Student: What is the target, and where does the binder sit?

Tutor: It is a bacterial XRE family transcriptional regulator. A 91-residue helical minibinder lies across several of its loops and helices. Every structure and outcome here is computed, and none is measured.

Student: The target sequence is: MRLLLIEDHHDIAANIAESFQARGGSVVEHASDGETGLQMALGRHYDVIVLDLMLPRLDGLSLCRRLRQAGHTRVPVLMLTAKDLLADKIEGFEAGADDYLVKPFSLAELDVRIKALVRRANLPESARVLGIGDLRFDLDTLEAERGGESLKLNPTTRRLLVLLLQNANRVVTRAELERELWGDQPPQGDFLRAHMHALRAAIDKNFSVKLLHTIHGTGYRLSAEPSRP

The starting binder, our first baseline, is: MNEKEFLEAFKEFQKKGHKFLKQYYAAHGSGSIRLNKEQKQRAQILLGSHDQETMEEIQEAYIKGGTIEEKAHQEFLEALKRLRKVSEENN

Co-folded model of the target and the binder:
């Protein structure tokens, strides 16, 4: 995946680039102003553009309009903004943006939204809903439901649920789950256990059939079959 | 069970972390507080662990602006220390 990041704040840009490069399979190119970013977007193919609205020289809305007017109509654009106002959303969509992310944001949320945009651009007719039993997850809207009831997830439990659903009925090891969340530098402490507890509370607590199973000493499995402990 | 102590420590970490992060992002890097690499990683864990309503509060504070109270900073650090200790003792 080739990502163009157009962001003038050096700490934000570095955190994003490091996060995507640490997971492998991605190239992140960076522009620190709108004119440079536009020239890069016009001169090369990118799978996704992450674009800050507040840029020096050429602002993000103007950049997106010029990109679309130049015929680059298919590349997904994710806009980063400091506010979530209706007027800004309407202007962004009129300029050709595909999604928004409000600052400050977690890298987990950024990752999920970028993957959704790239998936839609490349596989528009593929199955977009993952499921097991009565649990469903929409890869485009990032919404989960079970038995017709909406489930409340945070960015981290959403990433974990997607990985478990993609590997439904198979054990996903602790190492695999930690690598999904934190790459090659998992934090000290048992943060995975806390997130899995939150995920179990979100998808299983209020339902008689339990879908999330701990495989002692190994990892976790999402399955509609009864637990084997 | 050790799981109960860990989850209680994690909830306290989330509570103190929410208060601190709201102020931290409202300050936009102004002021004297700089997080080291580990603390930055912990901040990302917290951001990813919040529900939408909680994230909206941080995002609104980011727009409004503000300063960091030393007490909020210290409470965050103490909650993180406790979480680390409980994790090491109850594995």
């Amino acid at each position: 995946m080739r990502l163009l990041l157009i962001e003038d704040h050096h700490d934000i840009a570095a955190n994003i680039a490091e996060s995507f490069q640490a997971r492998g399979g991605s190239v992140v190119e960076h522009a620190s102003d709108g004119e440079t970013g536009l020239q890069m977007a016009l001169g090369r193919h990118y799978d996704v553009i992450v674009l800050d609205l507040m840029l020096p020289r050429l602002d993000g809305l103007s950049l997106c309009r010029r990109l679309r007017q130049a015929g680059h109509t298919r590349v997904p654009v994710l806009m980063l903004t400091a506010k979530d106002l209706l007027a800004d959303k309407i202007e962004g969509f009129e300029a050709g943006a595909d999604d928004y992310l409000v600052k400050p944001f977690s890298l987990a949320e950024l990752d999920v939204r970028i993957k959704a945009l790239v998936r839609r651009a490349n596989l528009p007719e593929s199955a977009r809903v993952l499921g097991i039993g009565d649990l469903r997850f929409d890869l485009d809207t990032l919404e989960a439901e079970r038995g017709g009831e909406s489930l409340k997830l945070n960015p981290t439990t959403r990433r974990l649920l997607v990985l478990l659903l993609q590997n439904a009925n198979r054990v996903v090891t602790r190492a695999e789950l930690e690598r999904e969340l934190w790459g090659d530098q998992p934090p000290q402490g048992d943060f995975l256990r806390a997130h899995m507890h939150a995920l179990r509370a979100a998808i299983d607590k209020n339902f008689s059939v339990k879908l999330l199973h701990t495989i002692h000493g190994t990892g976790y499995r999402l399955s509609a079959e009864p637990s084997r402990p | 069970m050790n799981e109960k102590e860990f989850l209680e420590a994690f909830k306290e970490f989330q509570k103190k972390g929410h208060k601190f992060l709201k102020q931290y992002y409202a300050a936009h890097g102004s002021g004297s507080i700089r997080l080291n690499k580990e603390q930055k990683q912990r901040a990302q864990i917290l951001l990813g662990s919040h529900d939408q309503e909680t994230m909206e509060e941080i995002q609104e504070a980011y727009i409004k602006g503000g300063t960091i109270e030393e007490k909020a900073h210290q409470e965050f650090l103490e909650a993180l220390k406790r979480l680390r200790k409980v994790s090491e003792e109850n594995n």

Would the binder mutation Y62E count as affinity-maturing?

Tutor: No, it sharply erodes predicted affinity. Tyr62 in helix 3 rests against the target's Lys103 and Pro104, a fit that probably benefits from its broad ring. The variant cannot be placed reliably, so its contacts are unknown.

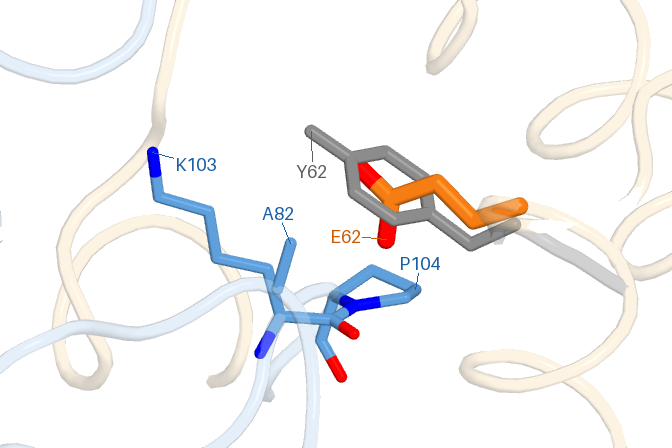
Y62E overlaid on the baseline pose near target Lys103 and Pro104, with the old side chain gray, the new one orange and target residues blue. Each close-up shows one of several predicted models, with close polar atoms joined by dashes; the text follows the consensus of the predictions, so the two can differ.

Student: Does Y25R+Q41N sacrifice binding strength?

Tutor: Yes, a great deal of predicted strength is lost. Tyr25 in helix 1 touches target Pro104, while Gln41 in helix 2 meets target Pro187 and hydrogen-bonds to the backbone of Gln185. Losing the ring or shortening the amide could matter, but the pose becomes uncertain and neither mutation is tried alone.

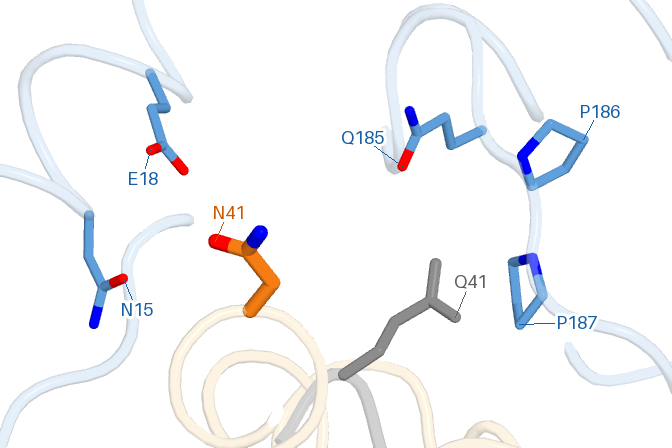
Q41N overlaid on the baseline pose near target Gln185 and Pro187.

Student: Is L83F something I'd regret ordering?

Tutor: No, it improves predicted binding and joins the baseline. Leu83 in helix 4 touches target Phe191; phenylalanine also reaches Gly189 and Asp190, suggesting that the larger ring covers this loop better. Binder Glu3 also gains a salt bridge to target Arg193.

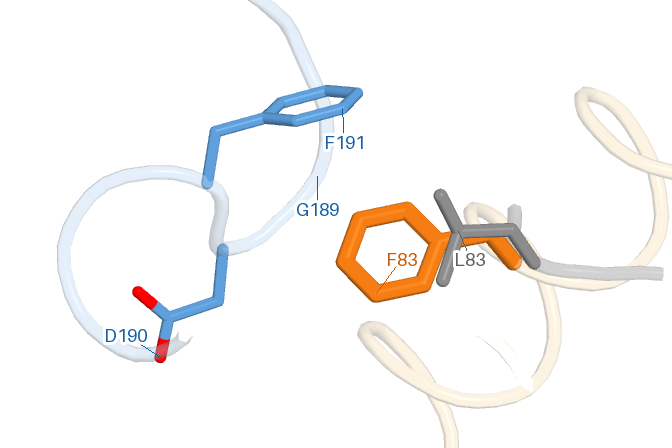
L83F beside target Gly189, Asp190 and Phe191.

Student: Would H50Y mature affinity?

Tutor: Yes, predicted affinity rises greatly, and Tyr50 is carried forward. In this binder loop, both histidine and tyrosine only graze target Asn154 and Pro155, and binder Phe83 loses its contact with target Gly189. The contacts don't explain the gain.

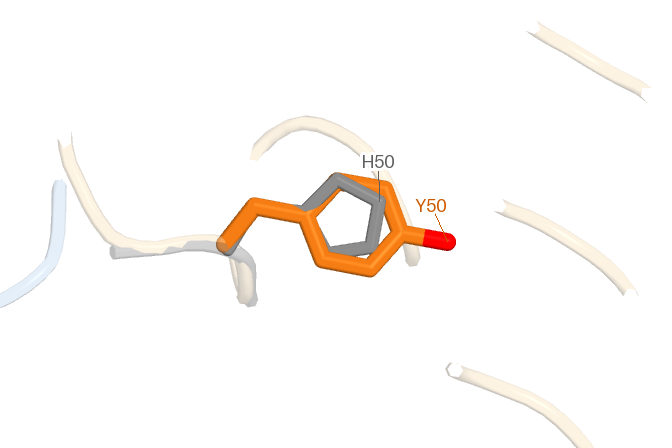
H50Y, with no target residue close enough to be drawn.

Student: Does F13L+R42I give up strength?

Tutor: No, modelled strength improves, and both enter the baseline. Leu13 in helix 1 stays against target Phe191. So does Ile42 in helix 2, though it drops arginine's contact with target Pro187 and hydrogen bond to the Gln188 backbone. Binder Arg84 now bonds to that backbone, and Phe83 regains target Gly189. Compact hydrophobic groups may suit this patch, but the step cannot credit either mutation alone.

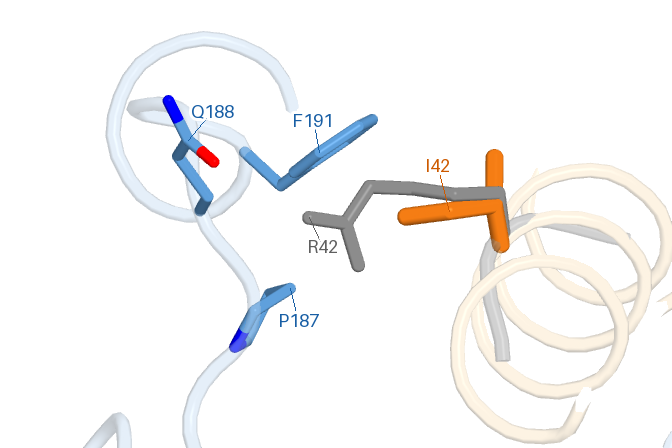
R42I beside target Pro187, Gln188 and Phe191.

Student: Would I regret ordering F83Y?

Tutor: Not really; predicted binding is about unchanged, so Phe83 stays. Tyrosine still touches target Phe191 and hydrogen-bonds to the backbone there and at Asp190. Lost packing on target Gly189 and Asp190 may offset this, as may the lost salt bridge from binder Glu60 to target Lys83.

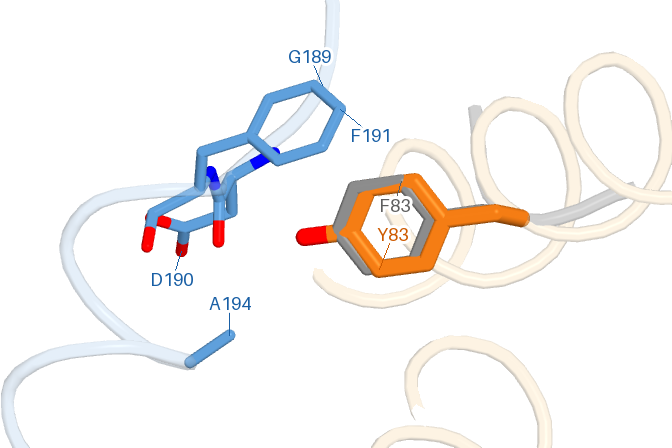
F83Y beside target Gly189, Asp190 and Phe191.

Student: Is N90E an affinity-maturing change?

Tutor: No, computed affinity stays flat, and the baseline holds. This helix 4 position trades a backbone hydrogen bond to target Arg193 for packing and a salt bridge with it. Charge pairs often add little where water competes.

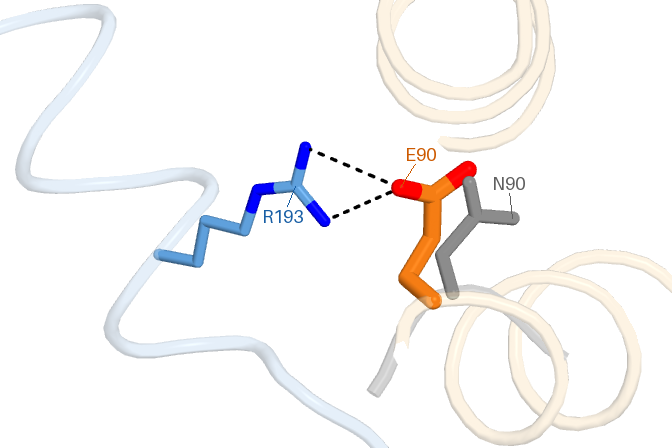
N90E beside target Arg193.

Student: Does K37R cost binding strength?

Tutor: No, predicted strength is preserved, though without a gain to carry forward. Lys37 in helix 2 only brushes target Glu18 and Gln185, and arginine finds no lasting contact, so the position looks peripheral.

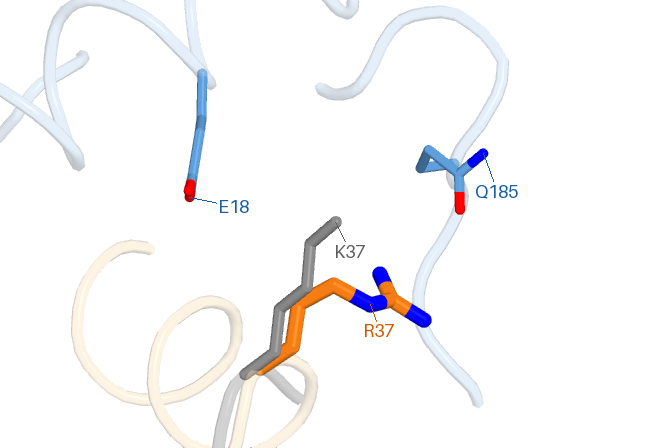
K37R near target Glu18 and Gln185.

Student: Binding-wise, would I regret E3M?

Tutor: Not really; expected binding is much the same, and Glu3 stays in helix 1. Methionine replaces the salt bridge to target Arg193 with packing against Arg193 and His197, apparently an even trade. Binder Met1 and Asn91 also pick up contacts with that arginine.

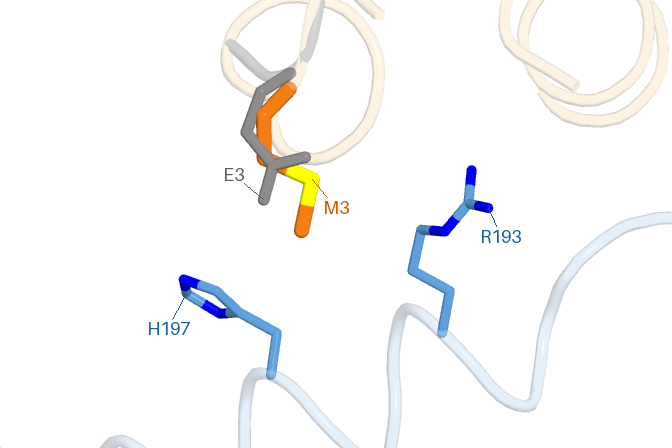
E3M beside target Arg193 and His197.

Student: Would L7H be considered affinity-maturing?

Tutor: No, modelled affinity stays level, and Leu7 remains. This helix 1 leucine leans on target His197. Histidine keeps that contact and adds a hydrogen bond, while binder Asn90 loses its bond to target Arg193.

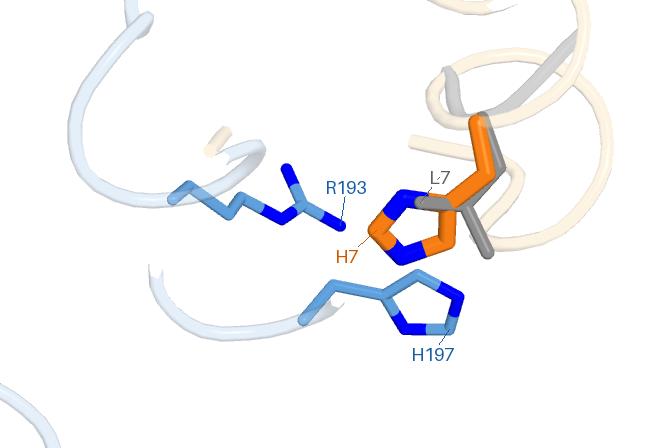
L7H beside target Arg193 and His197.

Student: Does Q59D sacrifice strength?

Tutor: Yes, predicted strength falls steeply, so Gln59 stays. From helix 3, it lies against target Val102 and Pro104 and hydrogen-bonds to their backbone. Aspartate retains only the packing with Val102, probably because it is shorter and cannot donate hydrogen bonds. Binder Glu60 also loses target Lys83, and new contacts elsewhere don't compensate.

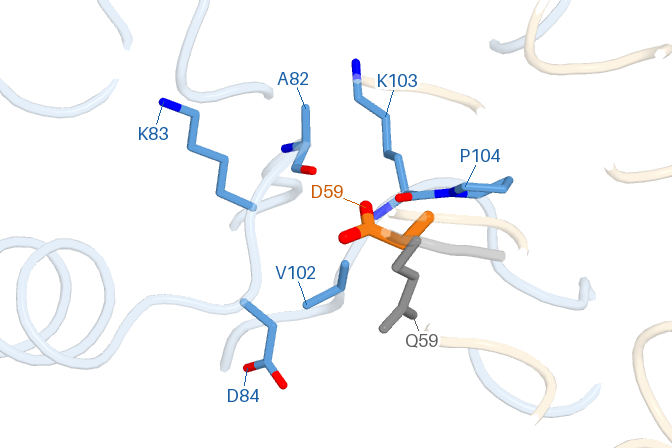
Q59D near target Lys83, Val102 and Pro104.

Student: Is I63K an order I'd regret?

Tutor: Not really; predicted binding hardly moves, and the baseline stands. Ile63 in helix 3 sits against target Lys83 and Asp84. Lysine instead forms a salt bridge with Asp84, while binder Glu60 loses its own with Lys83, perhaps cancelling the benefit.

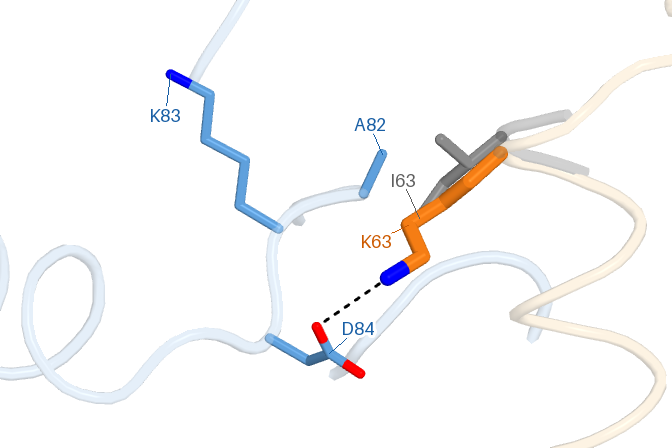
I63K beside target Lys83 and Asp84.

Student: Would L47R mature affinity?

Tutor: No, it erodes computed affinity, so Leu47 stays in helix 2. Both side chains touch target Ser106, and arginine adds a hydrogen bond to the target's Phe105 backbone. These contacts don't explain the loss, though confining a charge here may be costly.

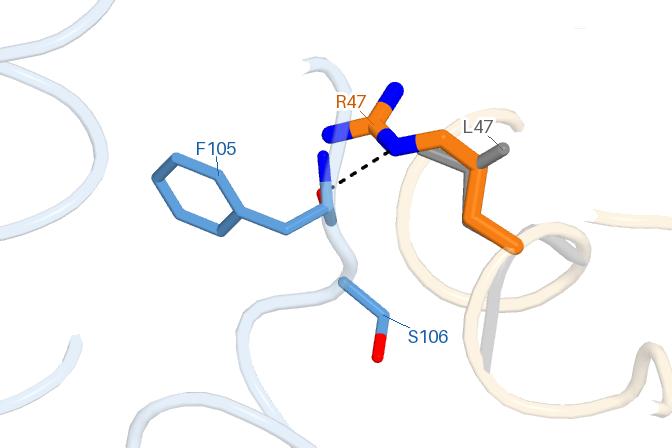
L47R beside target Phe105 and Ser106.

Student: Does R84E trade away strength?

Tutor: No, expected strength is about preserved, and Arg84 is kept. Glutamate at this helix 4 position still touches target Gln188 but loses the hydrogen bond to its backbone, suggesting that bond is dispensable.

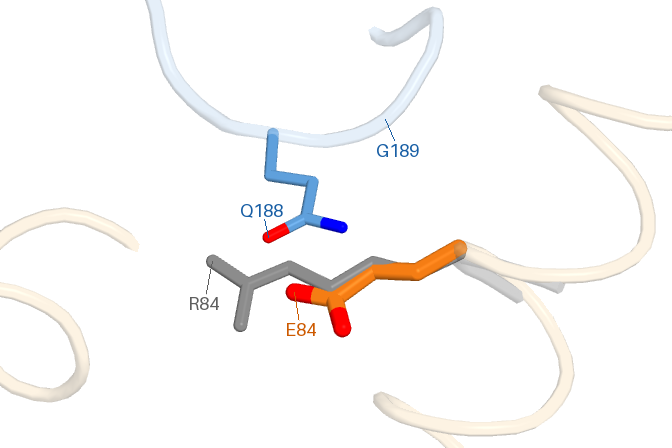
R84E beside target Gln188 and Gly189.

Student: Would I regret ordering L7D?

Tutor: Not really; predicted binding is essentially unchanged, as is the baseline. Aspartate swaps leucine's packing against target His197 for a hydrogen bond. Together with L7H, this suggests a tolerant position.

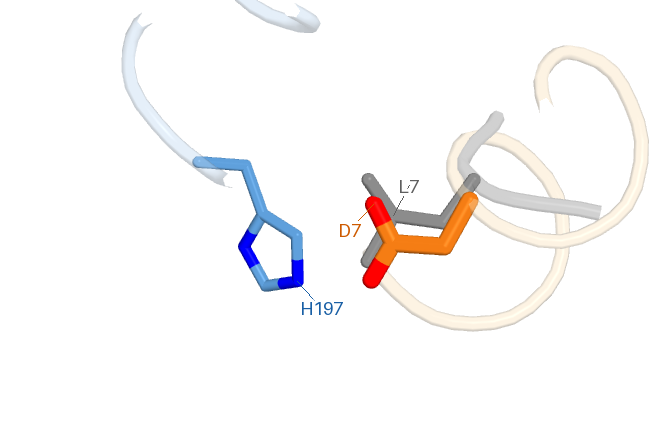
L7D beside target His197.

Student: Which design ranks best overall?

Tutor: The one carrying F13L+R42I+H50Y+L83F, which has a confidently modelled interface and is predicted to bind far better than the start. Its sequence is: MNEKEFLEAFKELQKKGHKFLKQYYAAHGSGSIRLNKEQKQIAQILLGSYDQETMEEIQEAYIKGGTIEEKAHQEFLEALKRFRKVSEENN

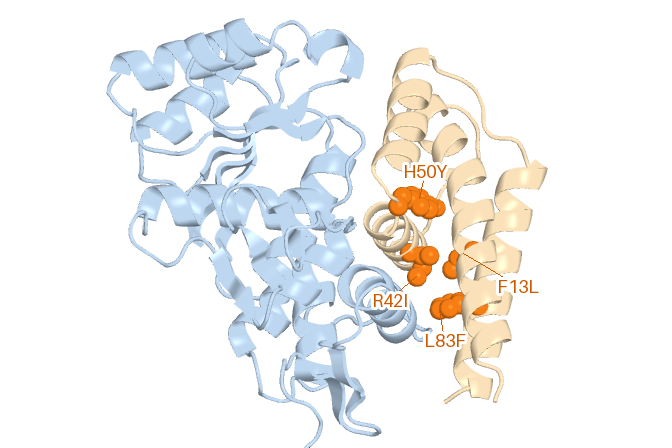
The whole final complex, with the target pale blue, the binder pale orange and side chains that differ from the start as orange spheres.

Student: So what does this target want from a binder?

Tutor: The predictions favor hydrophobic cover around target Phe191, supplied by binder Phe10, Leu13, Ile42, Ile45 and an aromatic ring at position 83. Around target Pro104, they favor the binder's Tyr62 ring and a Gln59 amide that reaches the backbone. They also prefer tyrosine to histidine at binder position 50, for unclear reasons.

On the binder, they argue against glutamate at 62, aspartate at 59, arginine at 47 and the pair Y25R+Q41N. Positions 3, 7, 37, 63, 84 and 90 tolerate the mutations tried, but a new hydrogen bond or salt bridge there does not by itself improve predicted binding.